The target is the head decoration protein D of bacteriophage lambda, in a version assigned to Hyphomicrobiales.

Target sequence: MSLGRQNALQVIHYLRIKVNFNDAGIASGVGKQWLPKGALILGTDVYIGAVFNAATTNVLLVGTVGDANNLIVAAGDVDETAVALTKGIKPTGAALGPLAAPKQVQVTYTQTGTAATAGTATIVIAYVPDNDQ

Starting nanobody, numbered straight along the chain: QVKLEESGGGLVQAGRSLRLSCAASEHLDSLAKVGWFRQAPGKERESVAVIYVKSGRTSYADSVKGRFTISRDNAKKTLYLQMNSLKPEDTAVYYCAALGRDYYPEYSWGQGTQVTVSS

Computed backbone of the complex, before any changes:
């Protein structure tokens, strides 16, 4: 009888996701790459490469399709209007702890006032897969 | 929904100072962002200064950096804007704003307070 074995090498995996202010559907949420069932998110880094420049408000959120849109990056975690790298954003809710199912990452950008003409973000989600079998 | 009420606006000479206050109906620590926006006649409402509540980071519009300071008193549920070295270009209605932490967060706005800077 075999007791305990690793299913795969235990290494940190990354999803690297790029979005632009004008990606089709981004105001309602755009689906990106997938996280596997059992994945444990270690943290998320967000690089604002070009400021999101709607005249009044700019809000960037990251979640998973079918869940709340802010479980990975919530309102207030990044300054959408400054070029900067924000590191180590912690997940919440259903994205905290090992994922109960495969989840597609969803990025949402909403704006008010005169519409943005610029805005880019690179989102890097660090996670480990479940290999404790 | 948080309720916001601004005070402290008025007519002031260029080069002088003014302090705005914003009373909130709930503790500021429960919010994602709190800040000041302004709208000059014929222009869009624009961000002036924002506190990112979780990190404590502040962000300022370039036109006000070094002159304006945002601060808060959590015990009094009050947000402040200290406006120094005022210029005629700072003339606007100033709004207190807050963004919640719930799903699909929406901004809450005060009714605004007029600031007029004369030459």
């Amino acid at each position: 009888m075999s007791l305990g074995r690793q299913n795969a090498l235990q290494v940190i995996h990354y999803l690297r996701i790029k979005v632009n202010f004008n990606d089709a559907g981004i105001a309602s949420g755009v689906g990106k790459q997938w996280l596997p069932k059992g994945a444990l998110i270690l943290g998320t880094d967000v690089y604002i490469g070009a400021v999101f420049n709607a005249a009044t408000t700019n809000v960037l959120l990251v979640g998973t399709v079918g869940d709340a849109n802010n479980l990975i990056v919530a309102a207030g975690d990044v300054d959408e209007t400054a070029v900067a790298l924000t590191k180590g954003i912690k997940p919440t809710g259903a994205a905290l702890g090992p994922l109960a199912a495969p989840k597609q990452v969803q990025v949402t950008y909403t704006q008010t006032g005169t519409a943005a003409t610029a805005g880019t973000a690179t989102i890097v989600i660090a996670y480990v897969p479940d290999n404790d079998q | 929904q948080v309720k916001l009420e601004e005070s402290g606006g008025g007519l002031v000479q260029a080069g002088r100072s003014l302090r705005l206050s914003c009373a909130a109906s709930e503790h500021l620590d429960s919010l994602a962002k709190v800040g000041w926006f302004r709208q000059a006649p014929g222009k869009e409402r624009e961000s002036v200064a924002v506190i990112y509540v979780k990190s404590g980071r502040t962000s300022y519009a370039d036109s006000v950096k070094g002159r304006f300071t945002i601060s808060r008193d959590n015990a009094k549920k009050t947000l402040y804007l200290q406006m120094n070295s005022l210029k005629p270009e700072d003339t606007a209605v100033y709004y207190c704003a807050a963004l919640g932490r719930d799903y699909y967060p929406e901004y809450s706005w005060g009714q605004g307070t007029q600031v007029t800077v004369s030459s």

Everything said here about structure or binding is the output of a computation, not a laboratory measurement.

The first variant makes one swap in the nanobody, Y to F at position 52 in CDR2. In the starting design, Y52 lies against the target's G76, V78 and D79, and it also hydrogen-bonds to D79. The swap keeps the aromatic ring and removes only the hydroxyl. The variant is predicted to bind better than the starting design, so F52 is carried forward. F52 still rests on G76 and D79, while the hydrogen bond is gone and the contact with V78 is lost. Nearby, the binder's R57 now forms a salt bridge with D79. A likely reason is that the ring matters more here than the polar hydroxyl.

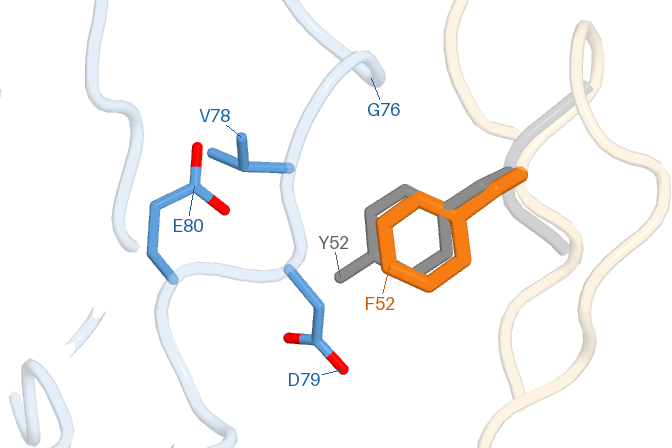
Y to F at position 52 of the binder, with the old side chain in gray, the new one in orange, and the target's G76, V78, D79 and E80 in blue. Each close-up shows one of several predicted models, with close polar atoms joined by dashes; the text goes by what most predictions agree on, which may be fewer bonds.

The next variant combines three swaps: K to E at position 33 in CDR1, F to N at position 52, and E to Y at position 106 in CDR3. In the parent sequence, K33 packs against the target's G76 and pairs its positive charge with E80. F52 covers G76 and D79, and E106 has no lasting contact with the target. This variant is predicted to bind much more weakly, and none of its swaps is kept. E33 only grazes G76, and its salt bridge is gone. The N52 side chain hydrogen-bonds to the backbone of G76 but no longer packs there, and Y106 finds no partner. R57 also lets go of D79, and F37 loses its contact with T57. Losing the ring at 52 probably hurts, but with three swaps made together the blame can't be assigned.

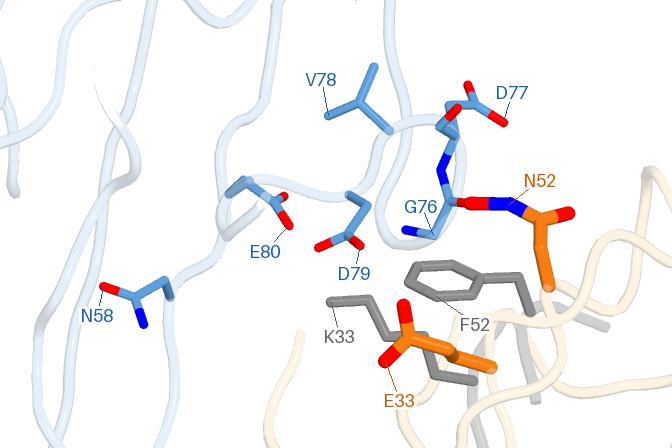
K to E at position 33 and F to N at position 52 of the binder, near the target's N58, G76, D77, V78, D79 and E80.

Now a single swap, Y to H at position 107, near the end of CDR3. Y107 packs against the target's T57. Histidine is smaller and more polar than tyrosine, but it also has a flat aromatic ring. The variant is predicted to bind about as well as the parent sequence, which stays as it was. H107 still packs against T57, and the only contact lost is a neighboring one, between the binder's P105 and the target's A75. Probably either ring can cover T57 well enough.

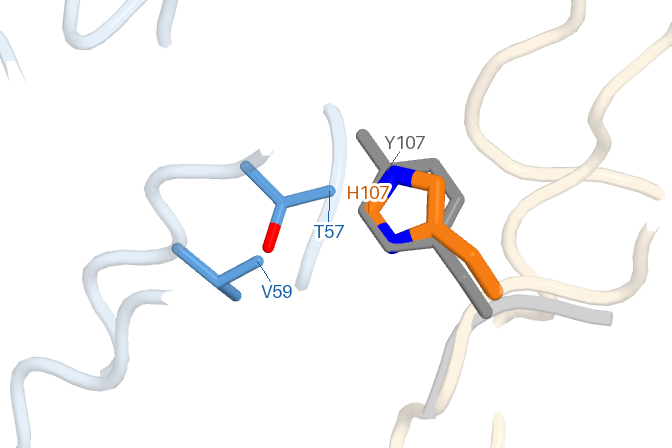
Y to H at position 107 of the binder, near the target's T57 and V59.

Another CDR3 swap follows, L to A at position 99. L99 is a greasy side chain resting on two nonpolar target residues, V59 and A75. Alanine is nonpolar too, but much shorter. The variant is predicted to bind worse, so L99 stays. A99 has no steady contact with the target. The binder's R101 gains a salt bridge with D77, but F37 loses T57, Y103 loses A68 and P105 loses A75. The simplest reading is that alanine is too small to fill the space leucine occupies, and that the new salt bridge doesn't make up for it.

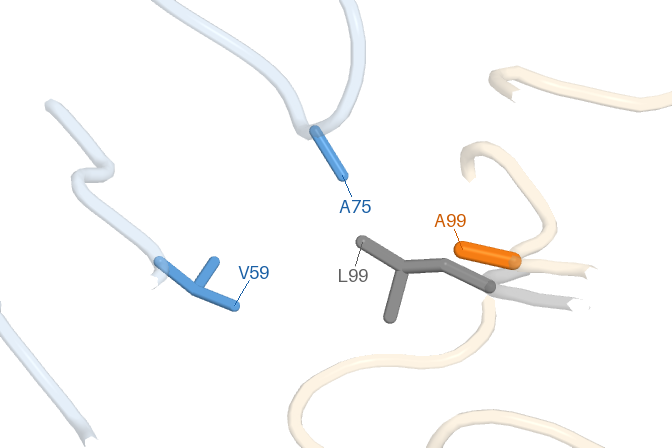
L to A at position 99 of the binder, near the target's V59 and A75.

The next variant makes three swaps in CDR3: Y to W at position 103, E to Q at position 106, and Y to H at position 107. In the parent sequence, Y103 packs on the target's A68, E106 has no steady contact, and Y107 packs on T57. Tryptophan offers a larger aromatic surface than tyrosine, and glutamine removes a negative charge. The variant is predicted to bind with about the same strength, and the parent sequence is unchanged. W103 still meets only A68, Q106 still touches nothing steadily, and H107 still covers T57. With the contacts so little altered, a flat result is unsurprising.

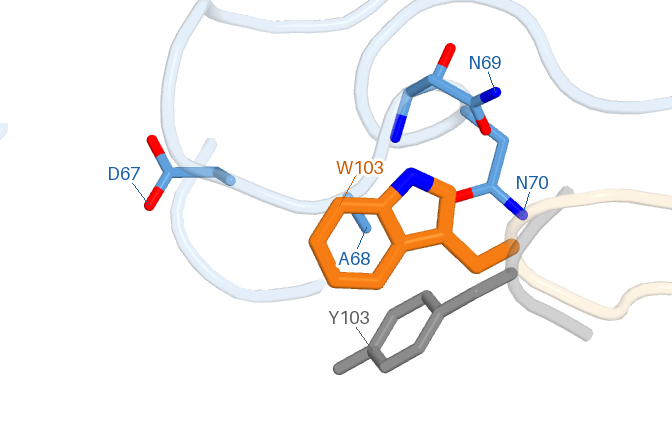
Y to W at position 103 of the binder, near the target's D67, A68, N69 and N70.

Two of those swaps return in the next variant, Y to W at position 103 and Y to H at position 107, now joined by Y to P at position 104. Y104 packs against the target's N69, and its backbone hydrogen-bonds to the same residue. This variant is predicted to bind more tightly than the parent sequence, so W103, P104 and H107 join F52 in the new parent. P104 has no steady contact of its own, and the binder's D102 loses a backbone hydrogen bond to N70. W103, however, now spreads over L61, A68, N69 and N70, and H107 stays on T57. Proline is rigid, so it may hold the loop in a shape that lets the tryptophan reach further. That is only an inference, because Y to P at position 104 is never tested alone.

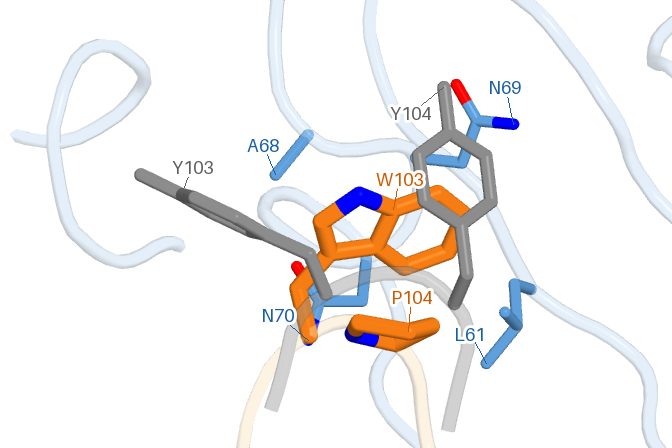
Y to W at position 103 and Y to P at position 104 of the binder, near the target's L61, A68, N69 and N70.

Position 101, also in CDR3, is next, with a swap from R to Y. In the parent sequence, R101 makes only slight contact with the target's N70. The swap trades a long, charged side chain for an aromatic one. The variant is predicted to bind better, and Y101 is carried forward. Its backbone hydrogen-bonds to N70, and its side chain packs on A74. The rest of the loop shifts its contacts: L99 and P105 both reach V59, and W103 gains T108 while giving up A68 and N70. P105 also loses A75. An aromatic ring probably suits the nonpolar surface of A74 better than a charged arginine does.

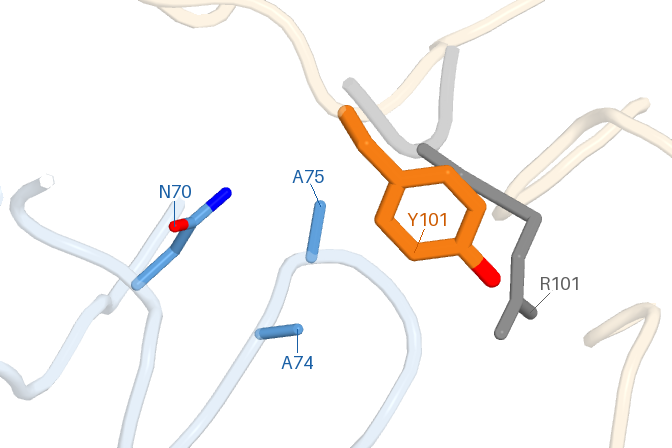
R to Y at position 101 of the binder, near the target's N70, A74 and A75.

Three swaps arrive together in the next variant: A to S at position 32 in CDR1, F to L at position 52 in CDR2, and G to N at position 100 in CDR3. A32 packs on the target's A75, F52 on G76 and D79, and G100 makes only a glancing contact with A75. The variant is predicted to bind far worse, and the parent sequence stands. S32 keeps its contact with A75 and adds a side-chain hydrogen bond to that residue's backbone. L52 packs on V78 and D79 but leaves G76, and N100 still only brushes A75. Elsewhere, R57 loses its salt bridge with D79, L99 loses V59, and W103 trades T108 for A68. These changes don't clearly account for so large a drop, and the three swaps can't be separated.

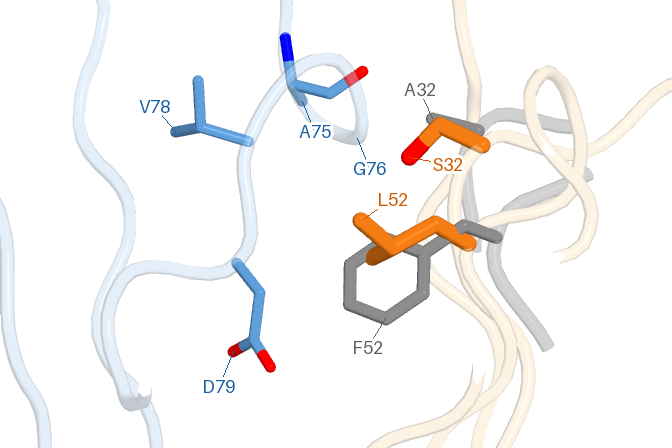
A to S at position 32 and F to L at position 52 of the binder, near the target's A75, G76, V78 and D79.

The next swap is P to L at position 105 in CDR3. P105 packs against the target's V59, L61 and T110. Leucine is also nonpolar, but it is larger and more flexible. The variant is predicted to bind more weakly, and P105 is retained. L105 keeps only L61, and the neighboring W103 loses both L61 and T108. Greasiness alone doesn't seem to be enough here, and proline's compact, rigid shape may be what fits.

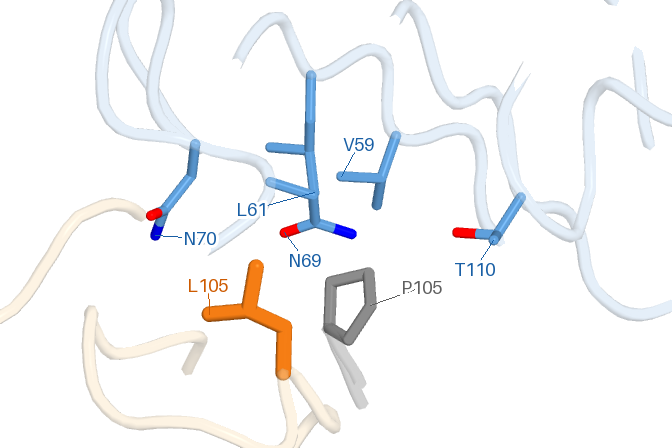
P to L at position 105 of the binder, near the target's V59, L61, N69, N70 and T110.

Position 101 comes up again, this time with Y to E. In the parent sequence, Y101 packs on the target's A74 while its backbone hydrogen-bonds to N70. The swap replaces a ring with a short, negatively charged side chain. The variant is predicted to bind worse, so Y101 remains. The backbone hydrogen bond to N70 survives, but the packing on A74 does not. W103 trades T108 for A68, and P105 loses T110. A charged glutamate is probably a poor cover for a nonpolar alanine.

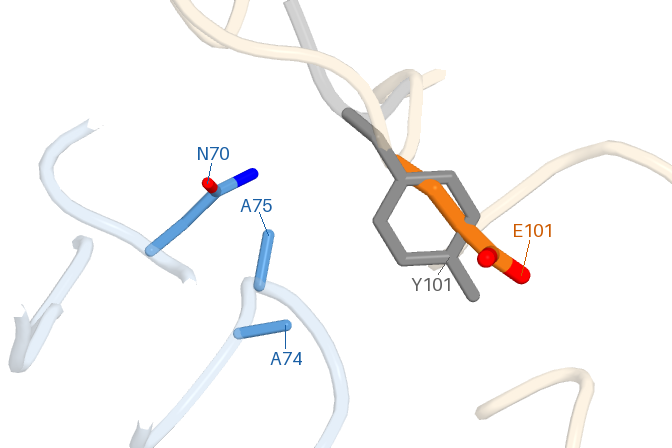
Y to E at position 101 of the binder, near the target's N70, A74 and A75.

The following variant swaps R to Q at position 57 in CDR2. R57 forms a salt bridge with the target's D79, and glutamine, which is polar but uncharged, can't replace it. The variant is predicted to bind about as well as the parent sequence, which is kept. Q57 has no steady contact with the target. The salt bridge therefore seems to add little, perhaps because both charges are nearly as well served by water.

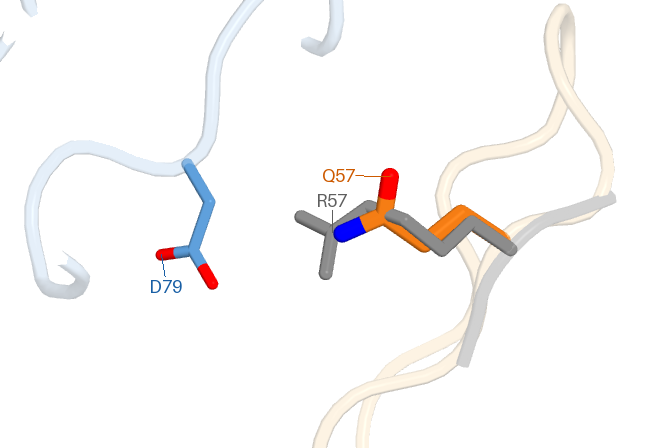
R to Q at position 57 of the binder, near the target's D79.

K to E at position 33, seen earlier alongside two other swaps, is now made alone. K33 packs on the target's G76 and forms a salt bridge with E80, so this swap reverses the charge facing an acidic residue. The variant is predicted to bind with roughly equal strength, and the parent sequence keeps K33. E33 still packs on G76, and its side chain hydrogen-bonds to that residue's backbone, though it now sits near the like charge of E80. R57 also loses its salt bridge with D79. The new hydrogen bond may offset the lost charge pairing.

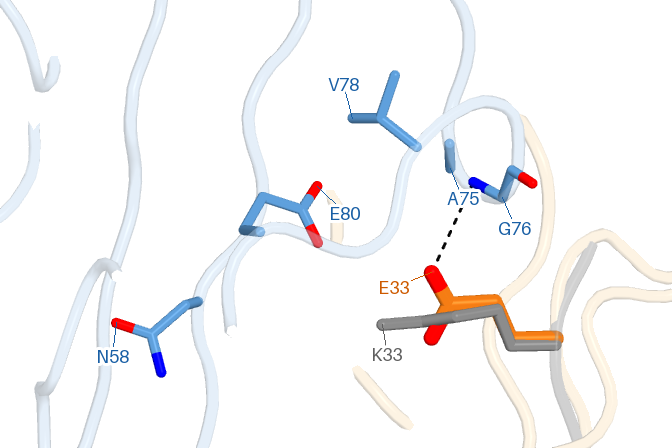
K to E at position 33 of the binder, near the target's N58, A75, G76, V78 and E80.

Position 105 is tried again, with P to R. P105 rests on the target's V59, L61 and T110, and the swap puts a long, positively charged side chain in its place. The variant is predicted to bind much more weakly, and P105 stays. R105 makes no steady contact at all, and W103 again loses L61 and T108. A charged side chain is probably costly to place against the nonpolar V59 and L61.

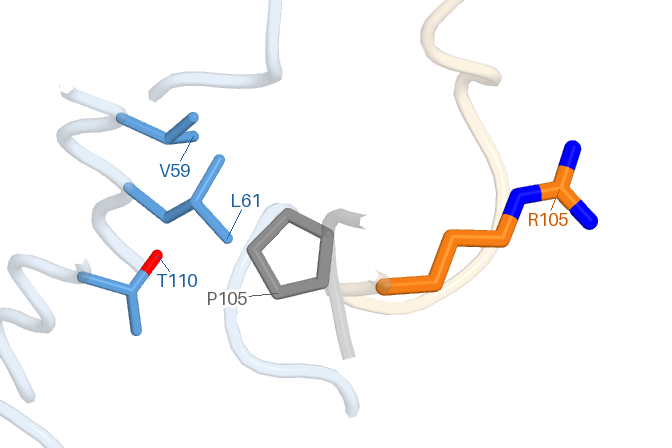
P to R at position 105 of the binder, near the target's V59, L61 and T110.

The next variant changes three CDR3 positions: Y to W at 101, W to S at 103, and H to P at 107. In the parent sequence, Y101 packs on the target's A74 and hydrogen-bonds to N70 through its backbone. W103 covers L61, N69 and T108, and H107 packs on T57. The variant is predicted to bind far worse, and all three swaps are dropped. W101 keeps the backbone hydrogen bond and packs on both A74 and A75. S103 has only a hydrogen bond to N69, and P107 scarcely meets T57. R45 loses its packing on T56, L99 loses V59, and P105 loses T110. Replacing the large ring at 103 with a tiny polar side chain is a likely contributor, but its share can't be isolated.

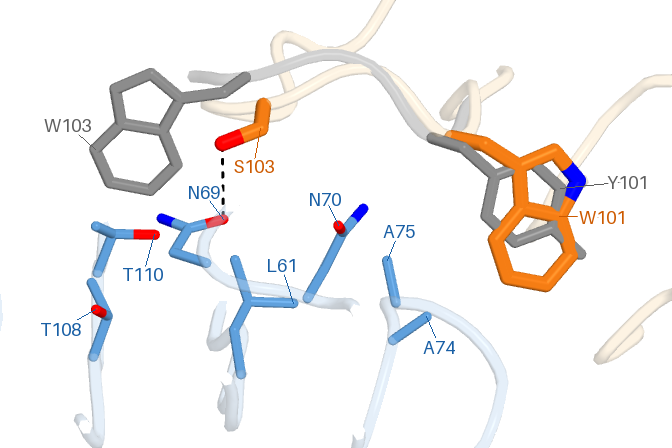
Y to W at position 101 and W to S at position 103 of the binder, near the target's L61, N69, N70, A74, A75, T108 and T110.

In CDR2, the next swap is S to G at position 59. In the parent sequence, S59 makes only marginal contact with the target's D79, and glycine removes the side chain entirely. The variant is predicted to bind about equally well, and S59 is kept. G59 has no steady contact. There was probably too little interaction here for its loss to matter.

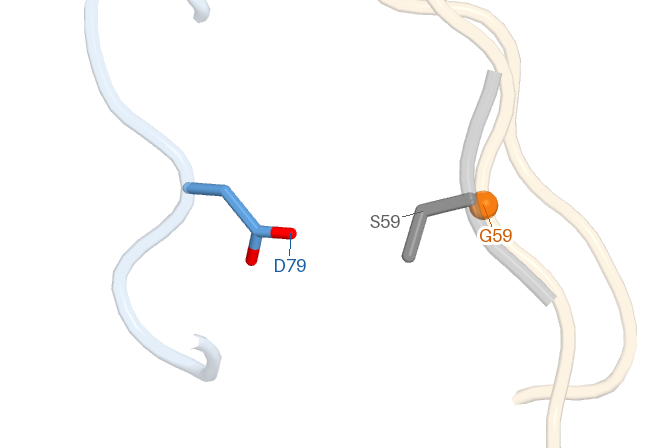
S to G at position 59 of the binder, near the target's D79.

Position 107 returns with a swap from H to T. H107 packs on the target's T57, and threonine is smaller and has no ring. The variant is predicted to bind more weakly, so H107 stays. T107 hardly reaches T57. The likely reason is the missing ring, since tyrosine and histidine served about equally well at this position.

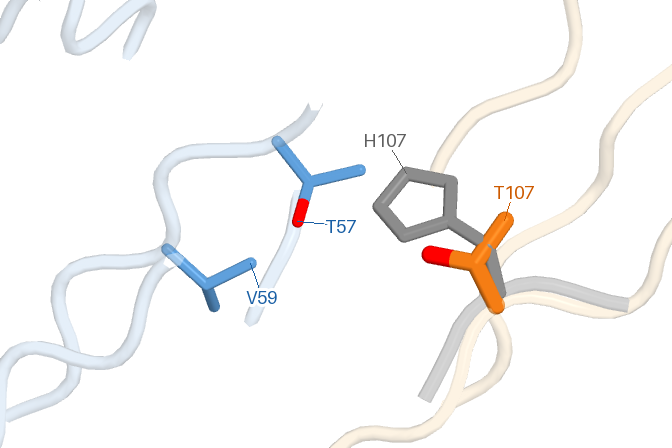
H to T at position 107 of the binder, near the target's T57 and V59.

The best design overall is therefore the parent sequence as it stood after R to Y at position 101. It differs from the starting nanobody by five swaps: Y to F at 52, R to Y at 101, Y to W at 103, Y to P at 104, and Y to H at 107. It is predicted to bind far better than the starting design.

Final nanobody sequence: QVKLEESGGGLVQAGRSLRLSCAASEHLDSLAKVGWFRQAPGKERESVAVIFVKSGRTSYADSVKGRFTISRDNAKKTLYLQMNSLKPEDTAVYYCAALGYDWPPEHSWGQGTQVTVSS

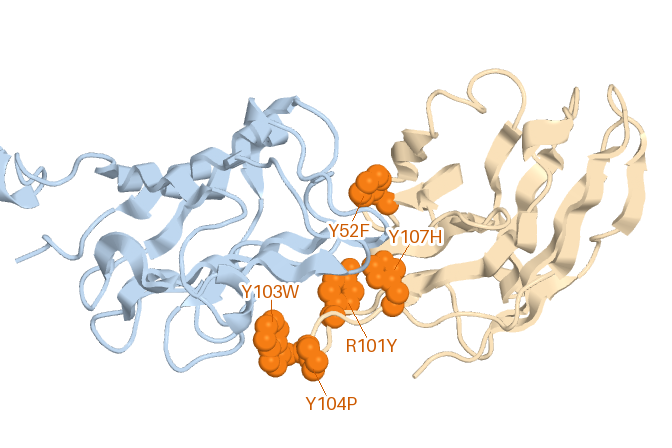
The whole final complex, with the target in pale blue, the binder in pale orange, and the side chains that differ from the starting design shown as orange spheres.

Taken together, the predictions favor a binder that covers this target with well-fitted nonpolar and aromatic side chains, most of them in CDR3. Position 99 needs a side chain with leucine's bulk to fill the space by V59 and A75, since alanine falls short. Position 101 favors tyrosine over arginine or glutamate, which fits the nonpolar surface of A74. Position 105 favors proline against V59, L61 and T110, with leucine worse and arginine much worse. Position 107 wants a ring over T57, either tyrosine or histidine, but not threonine.

Other lessons are less certain. At position 52, phenylalanine is favored over tyrosine. Asparagine and leucine appear only in poor variants that carry other swaps, so an aromatic ring is a sensible choice there rather than a proven need. Tryptophan at 103 seems most useful alongside proline at 104, but neither is tested alone. The framework residues F37, E44, R45 and W109 also touch the target, around A55 to T57 and G113 to T114, but they are never varied, so their importance is unknown.

The polar edge around D79 and E80 appears more forgiving. Changes at 33, 57 and 59 make little predicted difference on their own, even when a salt bridge is lost. What to avoid is charge against the nonpolar patches at 101 and 105, side chains too small to fill their space at 99 and 107, and the assumption that a new hydrogen bond or salt bridge will repay lost packing.